# Fitting a nanobody to the helical face of a DUF982 protein

How does a binder grip a helical surface where many side chains are hardly more than a methyl group? The site on this DUF982 domain-containing protein from Mesorhizobium combines several alanines with an exposed proline and phenylalanine, interspersed with polar and charged groups. A nanobody has to cover the nonpolar parts closely without stranding the polar ones away from water or a hydrogen-bond partner.

The target sequence is: MTDRKSFDSPVKLQVGGDKTLRTVKSVEGACEVLIDWPHARRGPFYQSAREVVEAAIAGTATPQQAREAFAALAAHAGVIVDE

The starting nanobody is: QVQLVESGGGLVQAGGSLRLSCAASGNISSFRFMGWYRQTPGSQRELVATILRLGLSGAGNTNYVDSVKGRFTISGDNAKNTVYLQMSSLKPEDTAVYYCNLFQWDSSRGRYANYWGQGTQVTVSS

Predicted starting complex, target first:
Amino acid sequence: MTDRKSFDSPVKLQVGGDKTLRTVKSVEGACEVLIDWPHARRGPFYQSAREVVEAAIAGTATPQQAREAFAALAAHAGVIVDE
Amino acid sequence: QVQLVESGGGLVQAGGSLRLSCAASGNISSFRFMGWYRQTPGSQRELVATILRLGLSGAGNTNYVDSVKGRFTISGDNAKNTVYLQMSSLKPEDTAVYYCNLFQWDSSRGRYANYWGQGTQVTVSS
């Protein structure tokens, strides 16, 4: 298995105080965003997305499942860029 | 096109238990968050527990806010688009209106959307 498990479609979101556009194309990319997720915003949606992304890294969830959980988190947090 | 129907609220003594139910109908995605929020007068609606479904099979991924961990259990019947909140060891501070929530992709609008039930009152007396 590769270190970088690709999503079928990217997740675009704005991160940081300057609203920098980030295009996330893989499970590893989602993991990188989650590592920097603001601690004050780490509620149940964050916990669910983190768990699914970790499962996808471990091979017990699919990259698409990780994509969906991550996209839902970004949308719930109000940082997703609509596609 | 989405409807959420809650039930199971009521009055209970501290230390008691209640079970809330919420059935979702209409255009329900197999990839969705469902869960429970609660609200007291003068406060924002707060998330209590979530269950994430990632398709037609497999156990739902559940998560809770710290104040209810070990006392509340969210569960669901994926085939019926129904979630439950088993509340145990209830405290007066759990008194609130509890709202069922569905958060999913809305293909007709091309964005994620929240759907809410009407709310059910839970009152815990000391």
């Amino acid at each position: 298995m590769t270190d970088r498990k690709s999503f079928d479609s990217p997740v675009k979101l704005q991160v940081g105080g300057d609203k920098t556009l980030r295009t996330v194309k893989s499970v590893e990319g989602a993991c990188e965003v989650l590592i920097d997720w603001p601690h004050a915003r780490r509620g149940p949606f964050y916990q669910s997305a983190r768990e699914v992304v970790e499962a996808a890294i471990a091979g017990t969830a699919t990259p698409q499942q990780a994509r969906e959980a991550f996209a839902a988190l970004a949308a719930h947090a109000g940082v997703i860029v609509d596609e | 096109q989405v409807q959420l129907v809650e039930s199971g609220g009521g009055l209970v003594q501290a230390g008691g238990s209640l079970r809330l139910s919420c059935a979702a109908s209409g255009n329900i995605s197999s990839f969705r968050f469902m869960g429970w929020y609660r609200q007291t007068p003068g406060s924002q609606r707060e998330l209590v527990a979530t269950i994430l479904r990632l398709g037609l099979s497999g156990a739902g991924n559940t998560n809770y806010v710290d104040s209810v961990k070990g006392r509340f259990t969210i569960s669901g019947d994926n085939a019926k688009n129904t979630v439950y909140l088993q509340m145990s060891s209830l405290k007066p501070e759990d008194t609130a209106v509890y709202y069922c929530n569905l958060f999913q992709w809305d293909s007709s609008r091309g964005r994620y959307a929240n759907y809410w039930g009407q709310g059910t009152q839970v009152t815990v007396s000391s």

All structures and outcomes here are computed by comparing predicted complexes, and none is measured. Residues are numbered sequentially along each chain, without an antibody numbering scheme. Every substitution is in the binder, and each mutant is compared with the baseline, the best design up to that point.

In the starting model, binder residues F33, L47, T50 and F103 surround target F45. The binder's Y112 lies over target A71, A72 and A75, while its framework residues N61 and N63 hydrogen-bond to target S48 and E51.

## The edges of the loops

What does R32Y+S57L+G110R do, with one substitution in each of the binding loops CDR1, CDR2 and CDR3? Predicted affinity rises. None of the original residues has a lasting contact with the target. Afterwards Y32 still has none, L57 grazes target Q65, and R110 just reaches target E83.

An arginine near a glutamate may add some electrostatic attraction, but such light contacts explain little, and no single substitution can take the credit. All three pass into the new baseline.

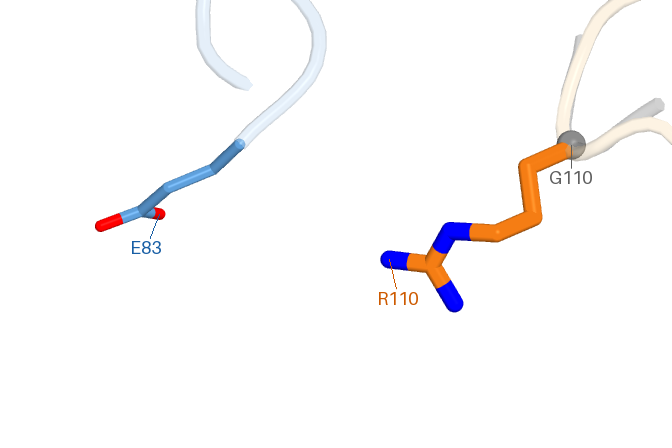
G110R is shown near target E83, with the old side chain in gray, the new one in orange and the target in blue. The close-ups each come from a single predicted structure, whose polar contacts are dashed; the text counts only contacts that most of the models share.

## Around target F45 and the alanine patch

What happens when F33I replaces a CDR1 ring with a branched aliphatic side chain? The modelled interface deteriorates sharply. F33 rests against target F45, S48 and A72, whereas I33 reaches only F45. In these surroundings, the smaller residue probably leaves space unfilled, and the baseline keeps F33.

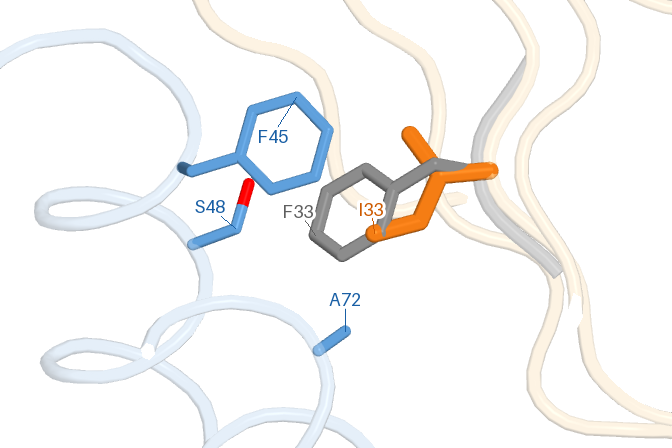
F33I is shown with target F45, S48 and A72.

How does the binder respond to F33W+L52I+Y112T? Predicted affinity falls a long way. In the baseline, F33 sits against target F45, S48 and A72, L52 in CDR2 brushes target S48, V52 and A69, and Y112 in CDR3 covers the alanine patch.

The mutant cannot be placed reliably on the target, so its contacts are unknown. Tryptophan might crowd its site and threonine might uncover the alanines, but these effects cannot be separated from each other or from L52I.

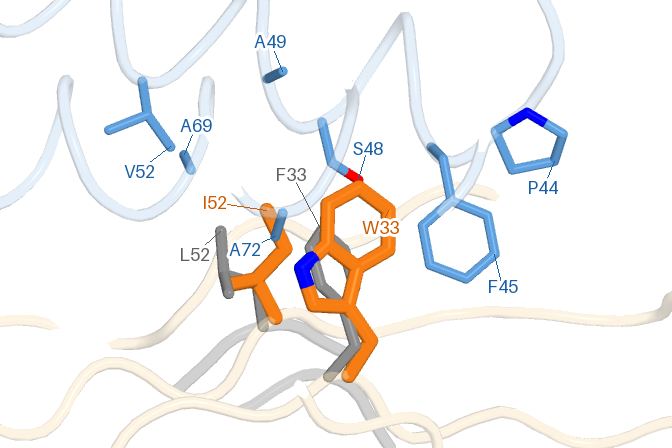
F33W and L52I appear among target residues including F45, S48, V52, A69 and A72.

And F33Y+L52I+F103W, where each residue stays within its chemical family? Here too the fall in predicted affinity is large, and no dependable binding arrangement emerges. Before the change, F33 and the CDR3 residue F103 both meet target F45 and A72, with F103 extending to target A75 and H76.

An added hydroxyl or a larger ring could be hard to accommodate in such close quarters. Yet this mutant shares L52I with the previous one, so the altered branching at that position is also a suspect.

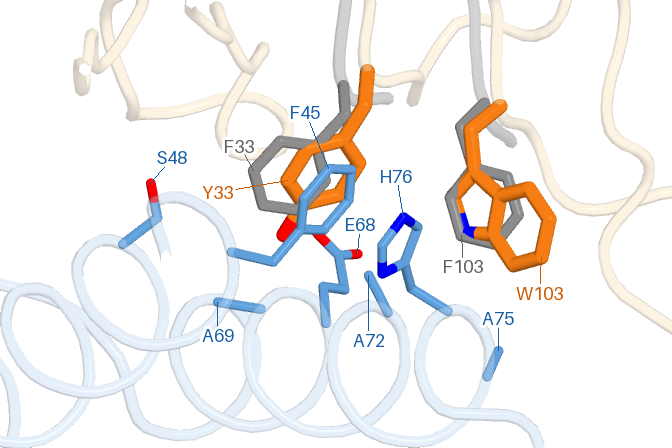
F103W and F33Y are drawn with target residues including F45, S48, A72, A75 and H76.

What follows from T50S+L54M+Y112E, which alters CDR2 and CDR3 together? The modelled interface deteriorates severely, leaving the binder's position uncertain. In the baseline, T50 lies against target P44 and F45, while L54 meets target V52 and Q65 and makes a backbone hydrogen bond to the latter.

Serine removes a methyl group, methionine adds flexibility, and glutamate brings a charge to where Y112 covered the target's alanines. Any of these could be costly, and none is kept.

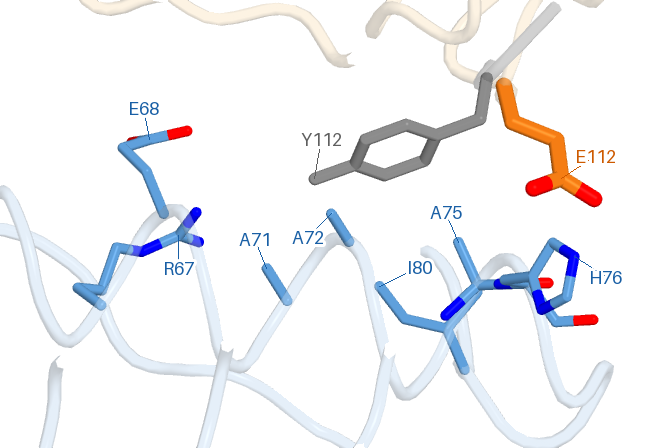
Y112E, with the mutant laid onto the earlier design's pose, is shown near target residues including E68, A71, A72 and A75.

## Beneath CDR1

What is the effect of M34V, next door to the binder's F33? Predicted affinity falls. Neither methionine nor valine here makes a sustained contact with the target, but the framework residue L47 loses its packing against target F45. This position usually points into a nanobody's core, so a shorter, branched side chain may shift the surface built over it. M34 stays.

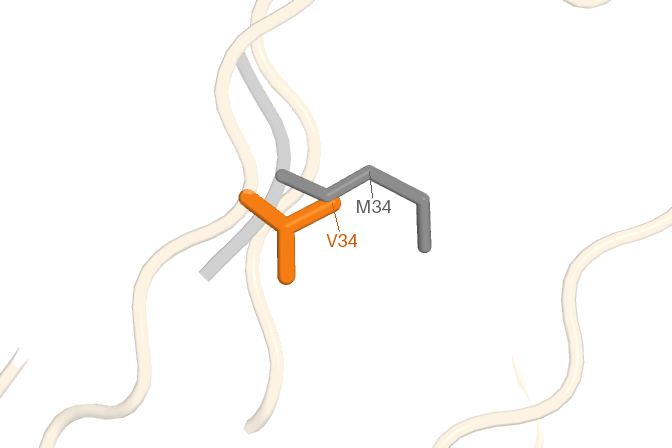
M34V is shown with no target residue close enough to draw.

## Where CDR3 and CDR2 flank target F45

What does F103S do to the CDR3 side of the site? It lowers predicted affinity steeply. The phenylalanine spans target F45, A72, A75 and H76, while the serine mutant has no trustworthy placement. Because this substitution comes alone, the loss belongs to position 103. A small hydroxyl-bearing side chain presumably cannot replace a broad ring lying among aromatic and methyl groups.

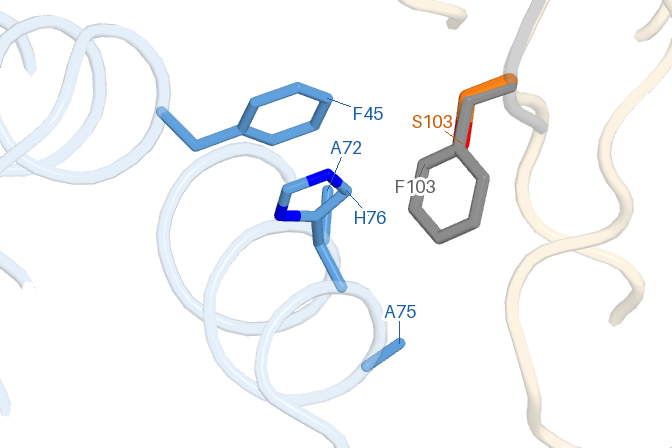
F103S, superimposed on the earlier design's pose, is shown with target F45, A72, A75 and H76.

On the CDR2 side, what comes of T50I? The modelled interface improves, and I50 joins the baseline. Both residues sit against target P44 and F45. Isoleucine keeps threonine's branch at the beta carbon but replaces the hydroxyl with an ethyl group, which plausibly suits these nonpolar rings better.

The gain comes despite losses elsewhere. Binder F31 no longer rests on target Q65, and binder L54 gives up both its packing on target V52 and its backbone hydrogen bond to Q65. A tally of contacts would therefore be a poor guide here.

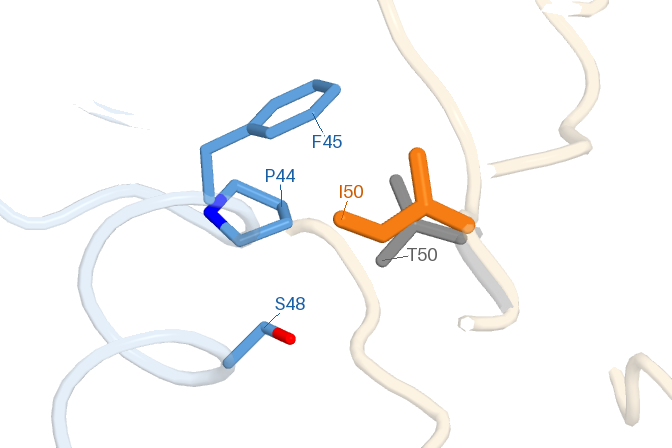
T50I is shown beside target P44, F45 and S48.

What if I50F puts an aromatic ring in the same place? Predicted affinity drops heavily, and the model no longer settles on a reliable complex. Isoleucine fits against target P44 and F45, but phenylalanine is longer and carries a rigid ring. The likely reading is that the space has a size or shape limit that hydrophobicity cannot overcome.

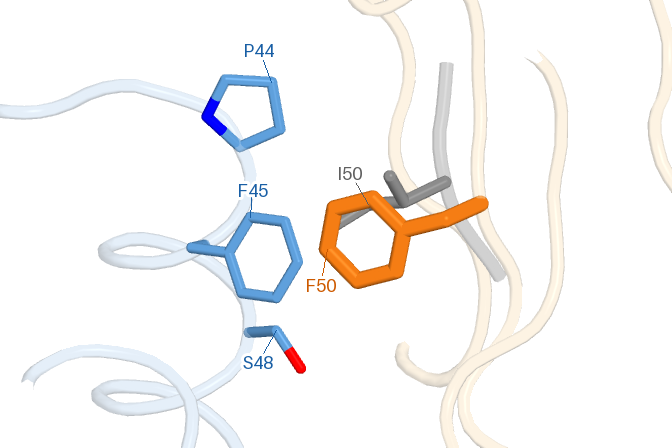
I50F is drawn with target P44, F45 and S48.

## The CDR3 tip and the target's acidic end

Does R110K, exchanging one positive side chain for another, make a difference? Predicted affinity is essentially unchanged. In the current baseline R110 has no persistent partner on the target, and K110 only skims target D82. This fits a loosely engaged position where either basic residue will serve. The baseline retains arginine.

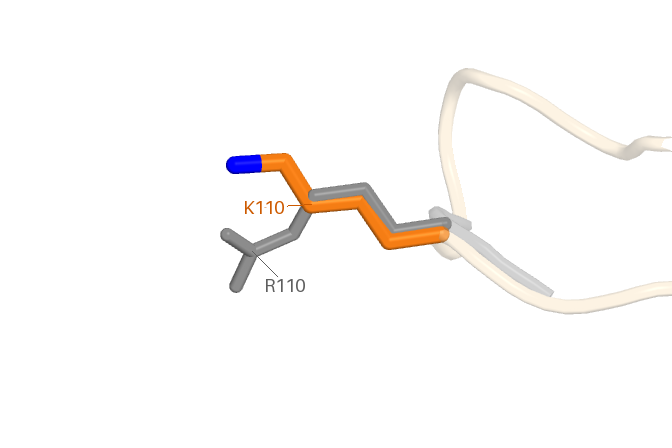
R110K is shown without target residues, as none lies near enough to be drawn.

## CDR2 beside target S48

What happens when L52Q brings an amide into CDR2? The modelled interface deteriorates. L52 makes only glancing contact with target S48 and V52, whereas Q52 forms a hydrogen bond to S48. Binder R110 also gains a hydrogen bond to the backbone of target E83.

A polar group must give up bonds to water before it can bond across an interface. Here that cost may exceed the return, and leucine stays.

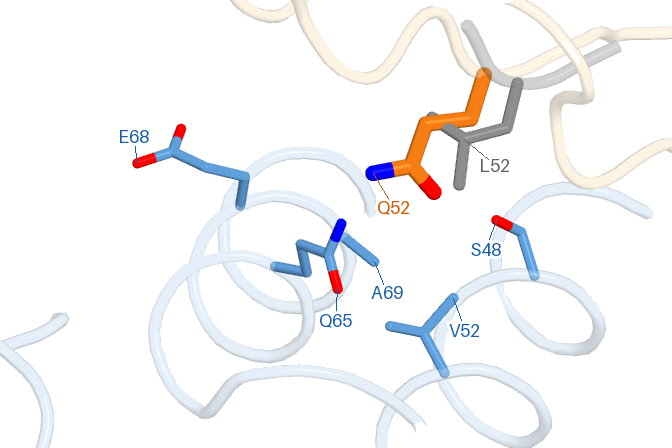
L52Q appears with target S48, V52, Q65, E68 and A69.

How does an amide fare at the nearby position, in I50N? Predicted affinity falls sharply. The packing of I50 against target P44 and F45 gives way to faint contact with P44, F45 and S48. Meanwhile, binder N63 gains a hydrogen bond to target S48 and loses the one to target E51.

Asparagine is not much smaller than isoleucine, so its polarity and shape are the likelier problems beside the target's rings.

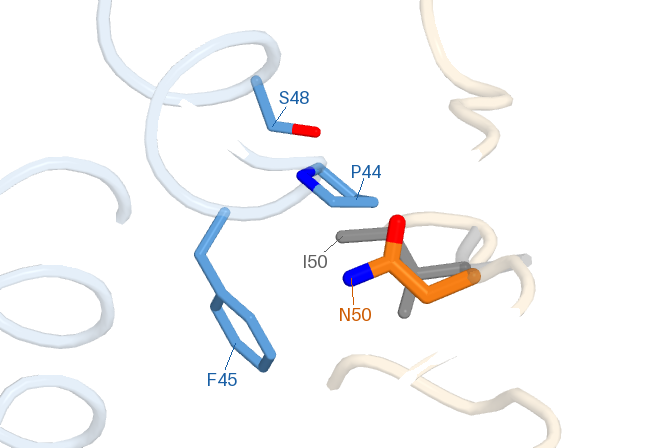
I50N is shown next to target P44, F45 and S48.

## From target F45 across the alanines to H76

What does the binder make of F103I, which puts an aliphatic side chain at this CDR3 position? Its modelled interface deteriorates greatly. The contacts of F103 with target F45, A72, A75 and H76 are replaced by a complex too uncertain to interpret. Serine's polarity thus seems an incomplete explanation for the earlier loss, and the reach or flatness of the ring probably matters as well.

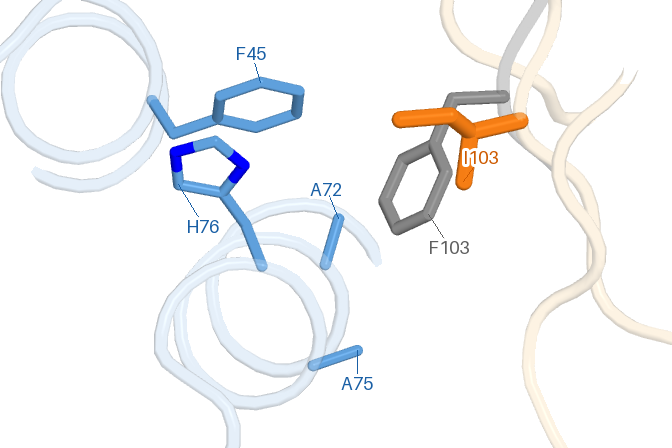
F103I is drawn with target F45, A72, A75 and H76.

And F103L, with the branch one carbon farther from the backbone? Again predicted affinity falls a long way. This time the contacts can be read: L103 holds on to target F45 and A72 but loses A75 and H76. Binder F33 picks up packing on target A69, which does not make up the difference. Leucine appears to cover only part of the surface that phenylalanine spans.

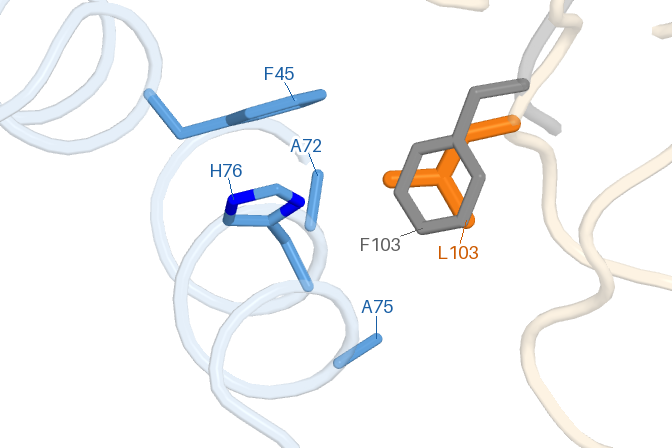
F103L is shown against target F45, A72, A75 and H76.

What does F33I do when it is made on the present baseline? Predicted affinity rises, and I33 is carried forward. Isoleucine keeps the contacts of F33 with target F45 and A72 and gives up S48. Binder L52 now settles against target S48 and A69, and binder L54 regains target V52, although binder Y112 loses target A72.

The same substitution was strongly unfavorable earlier, and the only sequence difference between the two backgrounds is T50I. Perhaps the larger I50 fills enough of the shared space around target F45 that a smaller residue at 33 lets CDR2 sit closer. Whatever the mechanism, the preference at position 33 depends on position 50.

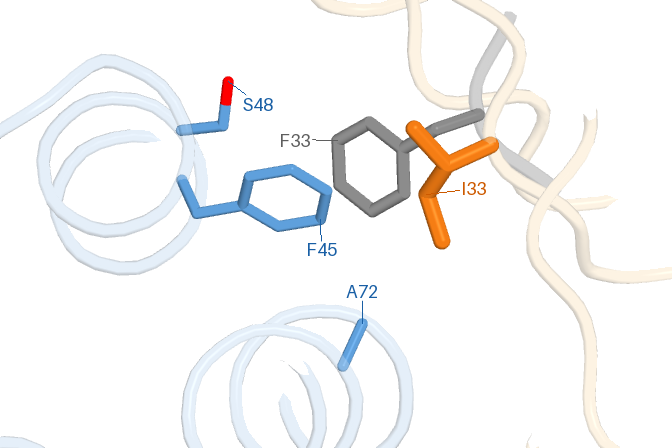
F33I is seen with target F45, S48 and A72.

What is the result of Y112A in CDR3? The modelled interface deteriorates by a wide margin. Y112 lies across target A71 and A75, whereas A112 scarcely reaches A75. New packing between binder R110 and target E83 does not compensate.

Since the target's alanines project so little, the binder probably has to supply the bulk that closes the gap, as the face of a tyrosine ring can.

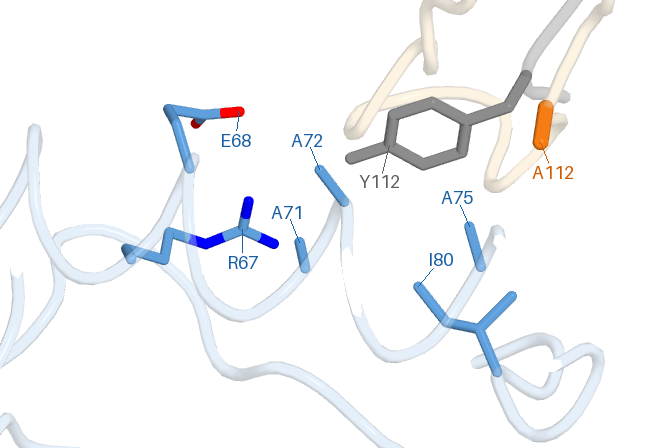
Y112A is shown with target residues including A71, A72, A75 and I80.

How does I50L compare, given that the two side chains are isomers? Predicted affinity falls. L50 still meets target P44 and F45, and binder Y112 recovers target A72, but binder L47 loses its contact with target F45.

With size and hydrophobicity nearly equal, the branching pattern is the likely cause, perhaps through its effect on neighboring side chains. The loss is milder than with phenylalanine or asparagine, but isoleucine stays.

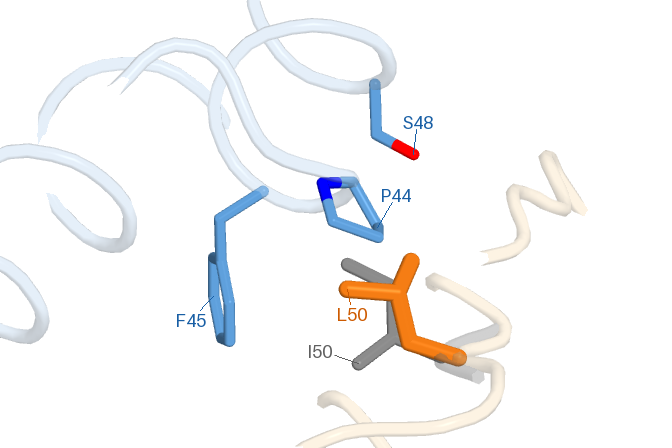
I50L appears beside target P44, F45 and S48.

What about F103M, which offers a long, flexible, unbranched side chain? There is a large fall in predicted affinity, and the binder cannot be positioned with confidence. Methionine can adapt to many nonpolar spaces, but it lacks the rigid, flat face that F103 presents to target F45, A72, A75 and H76. A need for that shape would also account for the serine, isoleucine and leucine results.

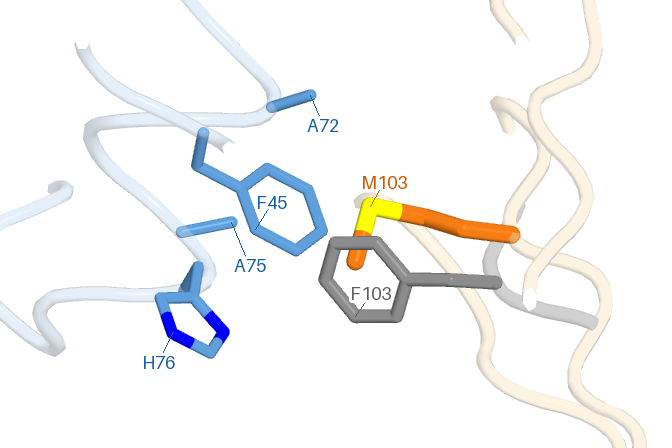
F103M is drawn among target F45, A72, A75 and H76.

## The interface as a whole

The best design carries R32Y+F33I+T50I+S57L+G110R. Its predicted affinity is far above that of the starting nanobody, and its interface is modelled with confidence.

Its sequence is: QVQLVESGGGLVQAGGSLRLSCAASGNISSFYIMGWYRQTPGSQRELVAIILRLGLLGAGNTNYVDSVKGRFTISGDNAKNTVYLQMSSLKPEDTAVYYCNLFQWDSSRRRYANYWGQGTQVTVSS

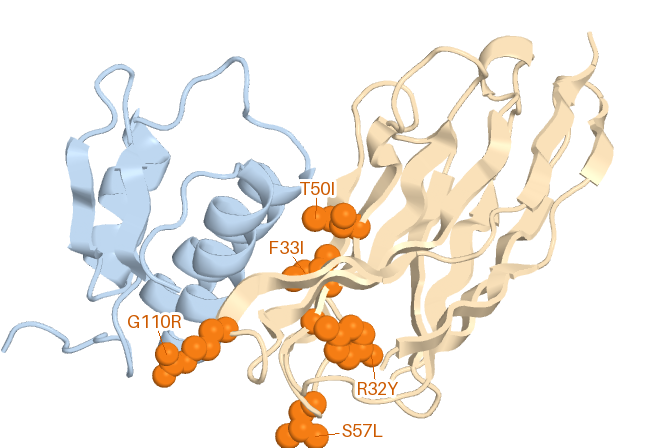
The whole final complex is shown with the target in pale blue, the binder in pale orange and the side chains that differ from the start as orange spheres.

So what does this target want from a binder? The predictions favor a closely fitted nonpolar cluster around target P44 and F45, built from binder I33, L47, I50 and F103. Position 103 does best with phenylalanine, which reaches across to target A75 and H76. Position 50 favors the beta-branched hydrocarbon of isoleucine, and position 33 favors isoleucine over phenylalanine when I50 is present, but not when T50 is. At 112, a broad side chain such as tyrosine is favored for covering the target's alanines.

Around this cluster, binder L52 and L54 extend the packing toward target V52, Q65 and A69. Binder N61 and N63 supply hydrogen bonds to target S48 and E51, though their importance is untested by substitution. At the rim, position 110 accepts arginine or lysine about equally.

The predictions argue against small or aliphatic replacements at 103, an amide at 50 or 52, phenylalanine or leucine at 50, alanine at 112, and valine at the supporting position 34. Above all, they favor choosing neighboring side chains together, so that their combined shape fits the surface around target F45.